# Mutational analysis of a minibinder against an SRPBCC domain-containing protein

The target was an SRPBCC domain-containing protein from Myxococcota.

Target sequence: MLPQVPHTTHAHLLMGLVLAAVCACTAYDPARDRKIPRPPKVVEWSHEASIPAPPEAVWAVLVDFDHYADWNPWIVSASGPAELGARVDIEVVLDGESRSMWHRITAVDAPGRLCWRDGGPTTAFATGLRCRELVDDGAGGTRFRVVLTVGGSARRTVETRYGGQLQASMEAETEALAAEVLRRATD

Starting binder sequence: SGGYTPDDLDFLRLVRAAFRRRLAIAAGEVDGDDDDPANDPDQDPADTREYLARVERILEENR

Here is the predicted structure of the unmutated complex.
């Protein structure tokens, strides 16, 4: 599984262990200094977009996991039911390498909210929760918002090493979603 | 072809500590907070043990 690791594949081979990264390099304990509210346990990324289609049309694409590979810029397969508590299995390509991942659906409120969290052993140190929210904009379109949070002991390391890549992939996925919604509308 | 950098090994030590903590929580030896990602009831401890063994081998081979 990890027999010999070339330089250029350290991040790649660890990606299945990992959207988590390097060391948690600081021992600073803000709770000791504040004596009041606990510090945030997550780091966060978000993106918003307007999609010129009603929420129901956007929703139909979002929950159609079997066809994610047709439009998603980095998911090459996905499967599973869009049901609360269900497991969704995905295969992604990151930096030219294929990785299998799975997620647990934590919210399904059609047509307005879909959340899933990371599964698997890497959640021991970094757990992503990704939520998509769809709000009717009152003009026949949708305000789409996606939020990723990462909790766990390695959350700051994930932010430092992968935060830009995570933001960029979120923006690219959102653009691809909007395009697929519009493509289906003309079919 | 490369080996592990010092930063890579530091990361793997963090990962080792996190896997050990998850197994201790699963065994009831340590209490996990409700909002602690290491306290994941869906995680199969056998998977965690397998990954921990891989990480421990890497760290031992790169002392």
């Amino acid at each position: 599984m990890l027999p010999q690791v070339p330089h250029t594949t350290h991040a790649h081979l660890l990606m299945g262990l990992v959207l988590a990264a390097v060391c948690a390099c600081t021992a600073y304990d803000p709770a000791r200094d504040r004596k009041i509210p606990r510090p945030p346990k997550v780091v966060e990324w978000s993106h918003e977009a307007s999609i010129p289609a009603p929420p129901e049309a956007v929703w139909a694409v979002l929950v159609d996991f079997d066809h994610y590979a047709d439009w998603n810029p980095w998911i090459v397969s996905a499967s599973g039911p869009a049901e609360l508590g269900a497991r969704v299995d995905i295969e992604v390509v990151l930096d030219g390498e294929s990785r299998s991942m799975w997620h647990r659906i934590t919210a399904v409120d059609a047509p307005g909210r879909l959340c899933w969290r990371d599964g698997g052993p890497t959640t021991a140190f970094a757990t992503g929760l990704r939520c998509r929210e769809l709000v009717d904009d009152g003009a026949g379109g949708t305000r789409f918002r996606v939020v990723l949070t990462v909790g766990g002991s390695a959350r700051r390391t994930v932010e430092t090493r992968y935060g830009g890549q995570l933001q960029a992939s979120m923006e690219a996925e959102t653009e691809a979603l909007a395009a697929e919604v519009l493509r289906r509308a003309t079919d | 072809s490369g080996g592990y950098t010092p930063d890579d090994l530091d990361f793997l030590r963090l990962v080792r500590a996190a896997f050990r903590r998850r197994l201790a929580i699963a065994a009831g030896e340590v209490d996990g907070d409700d909002d602690d990602p290491a306290n994941d009831p869906d995680q199969d401890p056998a998977d965690t043990r397998e990954y921990l063994a891989r990480v421990e081998r890497i760290l031992e081979e790169n002392r």

All structures and effects on binding were predicted computationally, and none was measured.

## 1. Gly3Arg + Phe11Tyr + Asp42Gly + Arg54Met

These mutations covered two loop positions (3 and 42), helix 1 (11) and helix 2 (54). The starting binder had no reliable placement on the target, so its contacts were unknown. Predicted binding stayed about as it was, and the parent sequence was retained. The variant could not be placed either.

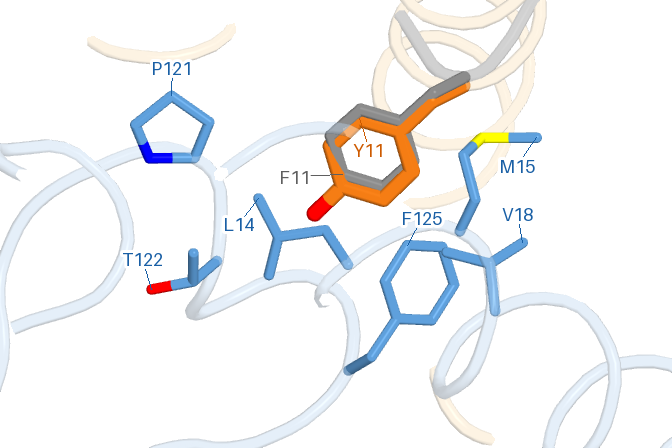
Phe11Tyr near target Leu14, Met15 and Phe125, with the old side chain gray, the new one orange and target residues blue. Only one of the repeated predictions is pictured each time, with dashes for its possible hydrogen bonds; some don't hold up in repeat predictions, and the text doesn't count them.

## 2. Phe11Met + Arg22His + Arg54Gln + Ile58Phe

Two residues in each helix were replaced, none with assignable contacts. The variant's modelled grip was looser than before, and it was discarded. Its position remained uncertain, leaving no structural explanation.

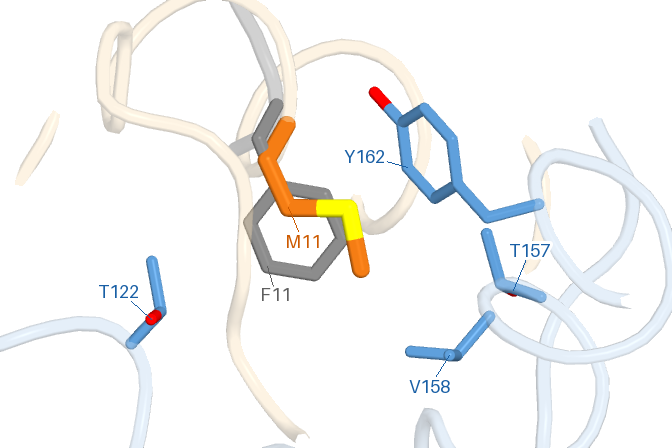
Phe11Met with target Thr122, Thr157, Val158 and Tyr162.

## 3. Tyr4Phe + Asp8Glu + Phe11Leu + Arg54Ala

This trial altered the N-terminal loop and both helices of the same unplaced parent sequence. The predicted strength of binding shrank, and the mutations were dropped. Again, no dependable binding mode emerged.

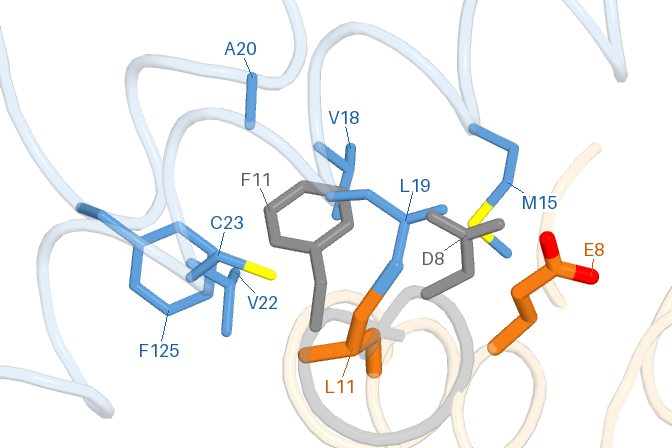
Phe11Leu and Asp8Glu with target Met15, Val18, Leu19 and Phe125.

## 4. Gly3Asp + Ala18Gly

Gly3 lay in the N-terminal loop and Ala18 in helix 1, neither with known partners. The pair was predicted to strengthen binding greatly, and the variant became the parent sequence. The binder now adopted a defined position, with Gly18 grazing target Ala124, Phe125 and Ser153, while Asp3 made no lasting contact. Removing a methyl group may have let the helix approach more closely, although neither mutation was tested alone.

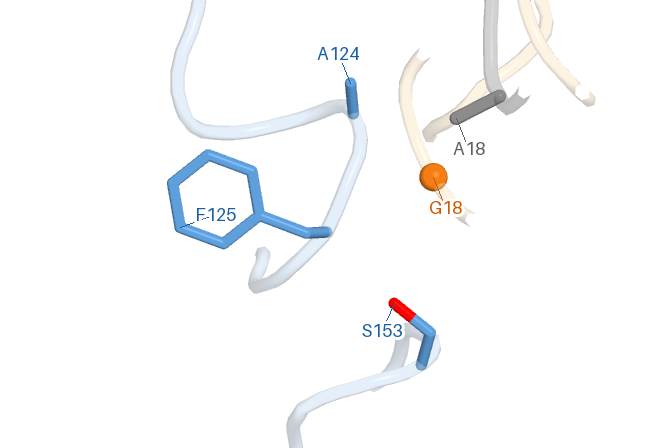
Ala18Gly with target Ala124, Phe125 and Ser153.

## 5. Leu12Asn + Arg22Lys

In helix 1, Leu12 had no consistent partner, whereas Arg22 hydrogen-bonded to target Thr123 and the Pro121 backbone and rested against Ala124. The computed grip was far looser, and the variant was rejected. It could no longer be placed reliably. Lysine keeps the charge but may not reproduce arginine's hydrogen bonds, and asparagine may have destabilized the helix.

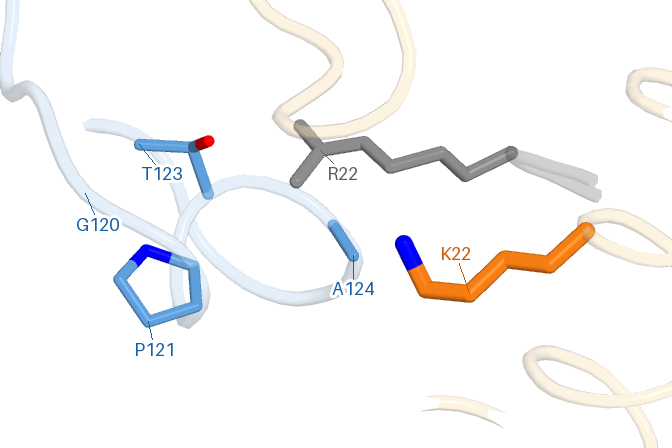
Arg22Lys, superposed on the parent pose, with target Pro121, Thr123 and Ala124.

## 6. Ala38Thr + Arg54Thr

Ala38, in the loop between the helices, brushed target Thr123, and Arg54 in helix 2 brushed target Ala11. The predicted strength of binding grew, and both mutations were carried forward. Thr38 lay against target Ala124, while Thr54 had no stable contact. The binder shifted, and its Pro37 met target Gly151 and formed a backbone hydrogen bond to target Thr127. Better seating of the loop may explain the gain.

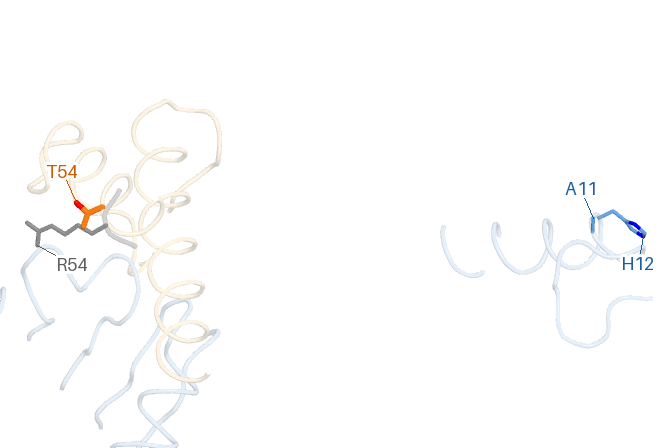
Arg54Thr with target Ala11 and His12.

## 7. Ala17Arg + Phe19Leu

In helix 1, Ala17 lightly contacted target Ser153, and Phe19 lay against target Ala124 and Phe125. The mutations left predicted binding essentially unchanged and were not kept. Arg17 found no regular partner, while Leu19 retained both contacts and added target Pro121 as the binder moved. An aromatic ring therefore seemed unnecessary at position 19.

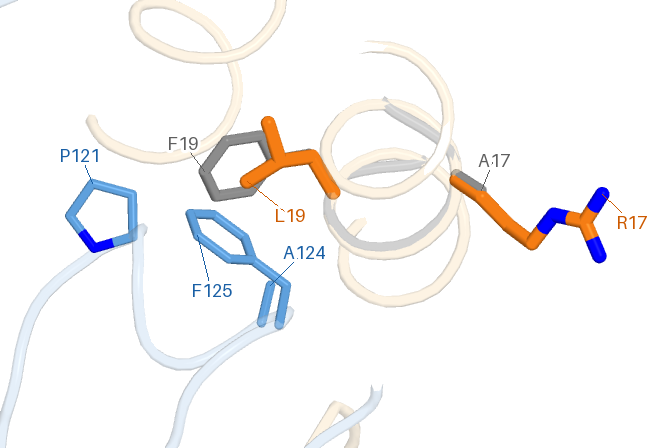
Phe19Leu and Ala17Arg with target Pro121, Ala124 and Phe125.

## 8. Asp7Glu + Leu14Asp + Phe19Leu + Thr54Arg

In helix 1, Asp7 grazed target Arg161, Leu14 contacted target Ser153 and Ala154, and Phe19 covered target Ala124 and Phe125. Thr54 had no persistent partner. The modelled grip was tighter than before, and this variant became the parent sequence.

Asp14 and Leu19 preserved their predecessors' contacts, including a hydrogen bond from the backbone of residue 14 to target Ser153. Glu7 and the restored Arg54 made no lasting contact. In the shifted pose, binder Tyr4 hydrogen-bonded to target His10 and the Gly18 backbone to target Ser153, while bonds to target Pro121 and Thr127 were lost. The gain may have come from this repositioning and could not be assigned to one mutation.

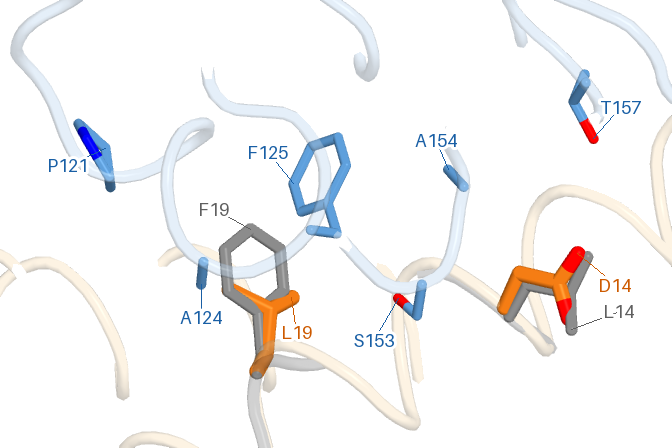
Leu14Asp and Phe19Leu with target Ala124, Phe125, Ser153 and Ala154.

## 9. Asn39Ala + Gln43Glu

In the central loop, the Asn39 backbone hydrogen-bonded to target Arg117, and Gln43 to the backbone of target Gly120. The expected strength of binding shrank sharply, and the parent sequence was retained. Glu43 kept its bond, but Ala39 disengaged, and binder Asp35 and Pro37 lost contact with target Lys41. Since alanine has the same backbone groups, the asparagine side chain may have helped shape the loop.

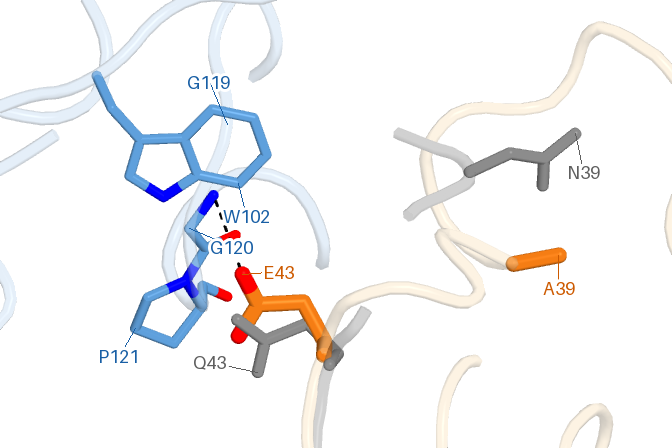
Gln43Glu and Asn39Ala with target Trp102, Gly120 and Pro121.

## 10. Val15Ala + Gln43Glu

Val15 in helix 1 rested on target Phe125, and Gln43 bonded to target Gly120. The pair left computed binding much as it was and was not adopted. Ala15 still reached target Phe125, now joined by binder Phe11, which perhaps compensated for the smaller side chain. Glu43 lay against target Gly120 and Pro121 without the hydrogen bond. Its tolerance here pointed to Asn39Ala as the liability in trial 9.

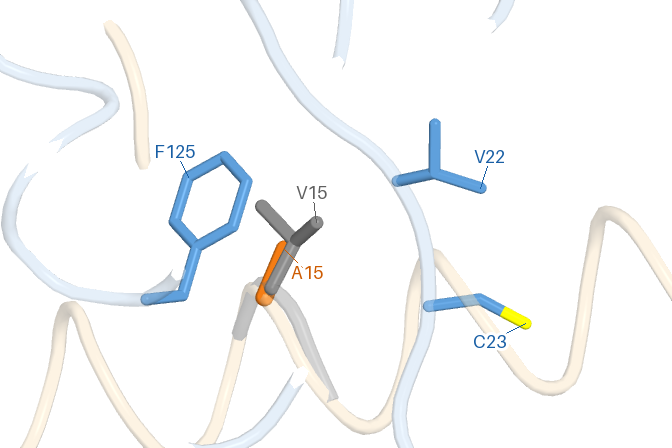
Val15Ala with target Val22, Cys23 and Phe125.

## 11. Glu29Leu + Asn39Ala

Of these loop residues, Glu29 had no regular partner and Asn39 bonded to target Arg117. The predicted grip was much looser, and the variant was discarded. Neither new residue engaged the target steadily, and binder Pro37 left target Lys41 and Val42, again suggesting a disturbed loop.

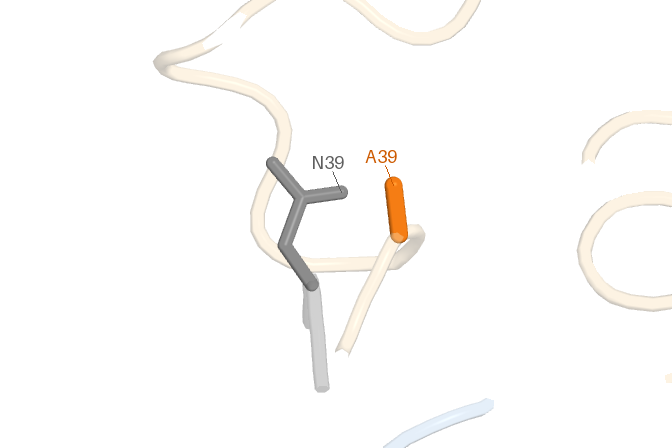
Asn39Ala, with no target residue near enough to be drawn.

## 12. Val15Ala + Asn39Ala

This trial shortened Val15, which contacted target Phe125, and Asn39, which bonded to target Arg117. The modelled strength of binding fell steeply, and the parent sequence stood. Ala15 kept its contact, but Ala39 lost the bond, and binder Asp40 no longer lay against target Arg117. Because Val15Ala was tolerated in trial 10, Asn39Ala was the likelier cause.

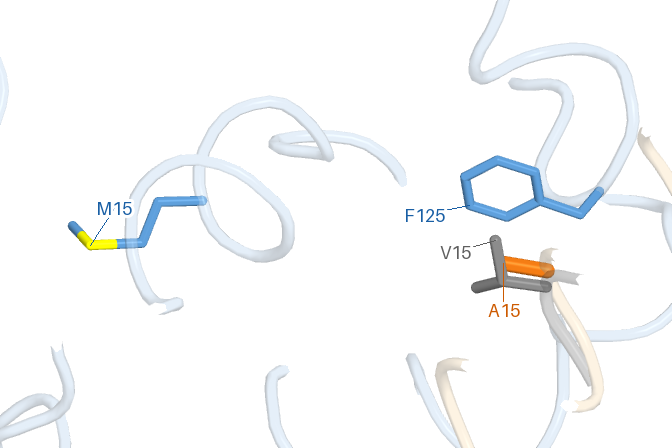
Val15Ala with target Met15 and Phe125.

## 13. Ala17Arg + Asn39Ala

In the parent sequence, Ala17 had no stable contact, while Asn39 held target Arg117. The mutations were predicted to weaken binding greatly and were dropped. Arg17 only skimmed target Ser153, Ala39 disengaged, and binder Pro37 lost target Lys41, Val42 and Gly151. The same large loss with different accompanying mutations supported a structural role for Asn39.

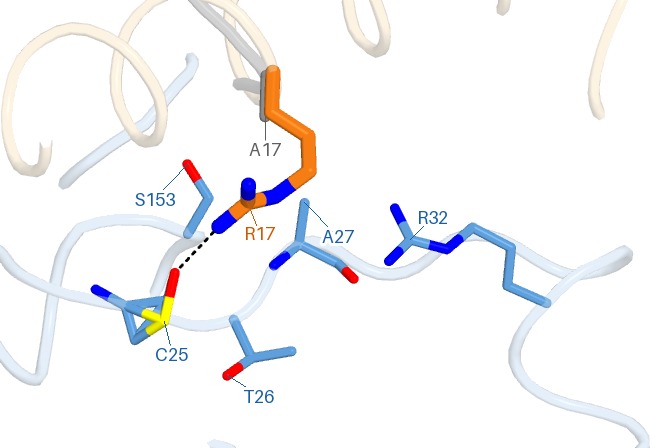
Ala17Arg with target Cys25, Thr26, Arg32 and Ser153.

## 14. Asp8Met + Arg22Leu

In helix 1, Asp8 lacked a consistent partner. Arg22 hydrogen-bonded to target Thr123 and contacted Ala124, close to the like charge of target Arg117. The computed grip was far looser, and the variant was rejected. No reliable placement remained. Losing arginine's hydrogen bond may have outweighed any relief of repulsion, although Asp8Met could also have contributed.

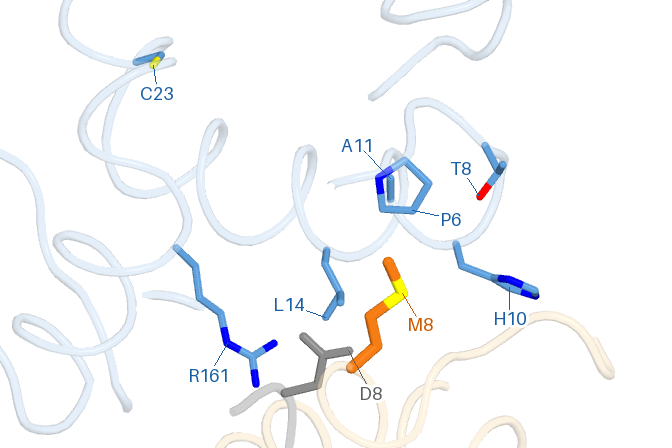
Asp8Met with target His10, Ala11, Leu14 and Arg161.

## 15. Arg22Met + Asp42Gln

Arg22 engaged target Thr123 and Ala124, and loop residue Asp42 formed a salt bridge with target Arg104. The predicted strength of binding shrank markedly, and neither mutation was kept. Met22 lay against target Pro121 instead, while Gln42 hydrogen-bonded to target Arg104 and, through its backbone, Arg87. The binder shifted, and its Phe11 left target Leu17 and Thr157. Loss of either the arginine hydrogen bond or the salt bridge could have been responsible.

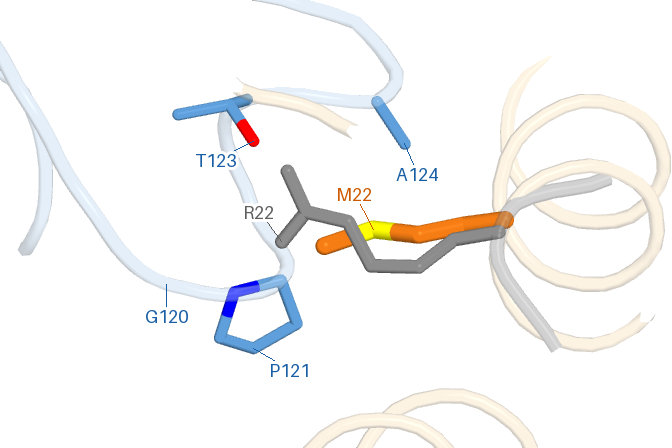
Arg22Met with target Gly120, Pro121, Thr123 and Ala124.

## 16. Tyr4Trp + Asp47Tyr

Tyr4 lay against target His10 and hydrogen-bonded to it, while Asp47 in helix 2 grazed target Pro121. The pair greatly weakened predicted binding, and the parent sequence was retained. Tyr47 rested on target Pro121, but Trp4 lost its partner, and binder Asp33 and Asp35 lost their salt bridges to target Lys41. Either bulkier side chain may have displaced the binder.

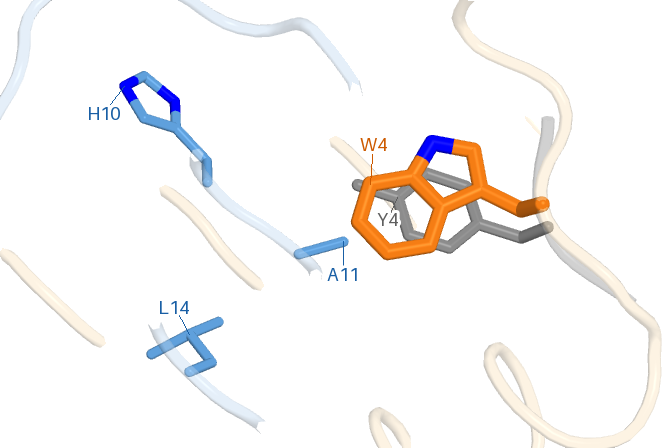
Tyr4Trp with target His10, Ala11 and Leu14.

## Final design and interface preferences

The best design came from trial 8 and carried Gly3Asp + Asp7Glu + Leu14Asp + Ala18Gly + Phe19Leu + Ala38Thr. It had a confidently modelled interface and was predicted to bind far better than the starting binder.

Final binder sequence: SGDYTPEDLDFLRDVRAGLRRRLAIAAGEVDGDDDDPTNDPDQDPADTREYLARVERILEENR

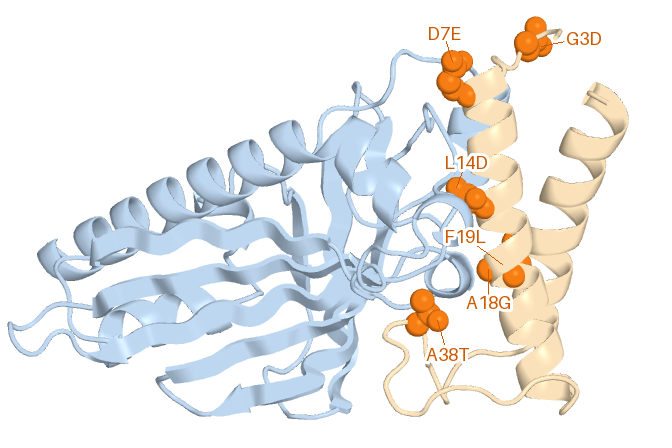
The final complex, with the target pale blue, the binder pale orange and side chains differing from the start as orange spheres.

The predictions favored a closely seated helix 1, with glycine at position 18 and the backbones of residues 14 and 18 bonded to target Ser153. Nonpolar packing surrounded this site: binder Val15, Leu19 and Tyr51 met target Phe125, and binder Phe11 met target Leu17, Ala154 and Thr157. Position 19 accepted leucine or phenylalanine, and position 15 valine or alanine.

They also favored an acidic central loop facing the target's basic residues, pairing binder Asp33 and Asp35 with Lys41, Asp40 with Arg117, and Asp42 with Arg104. Binder Pro37 and Asn39 appeared to seat this loop, while Arg22 and Tyr4 supplied hydrogen bonds to target Thr123 and His10, respectively. The predictions argued most consistently against alanine at position 39 and against replacing Arg22. With less certainty, since each was tried in only one pair, they also disfavored Leu12Asn, Asp42Gln and added bulk at positions 4 and 47.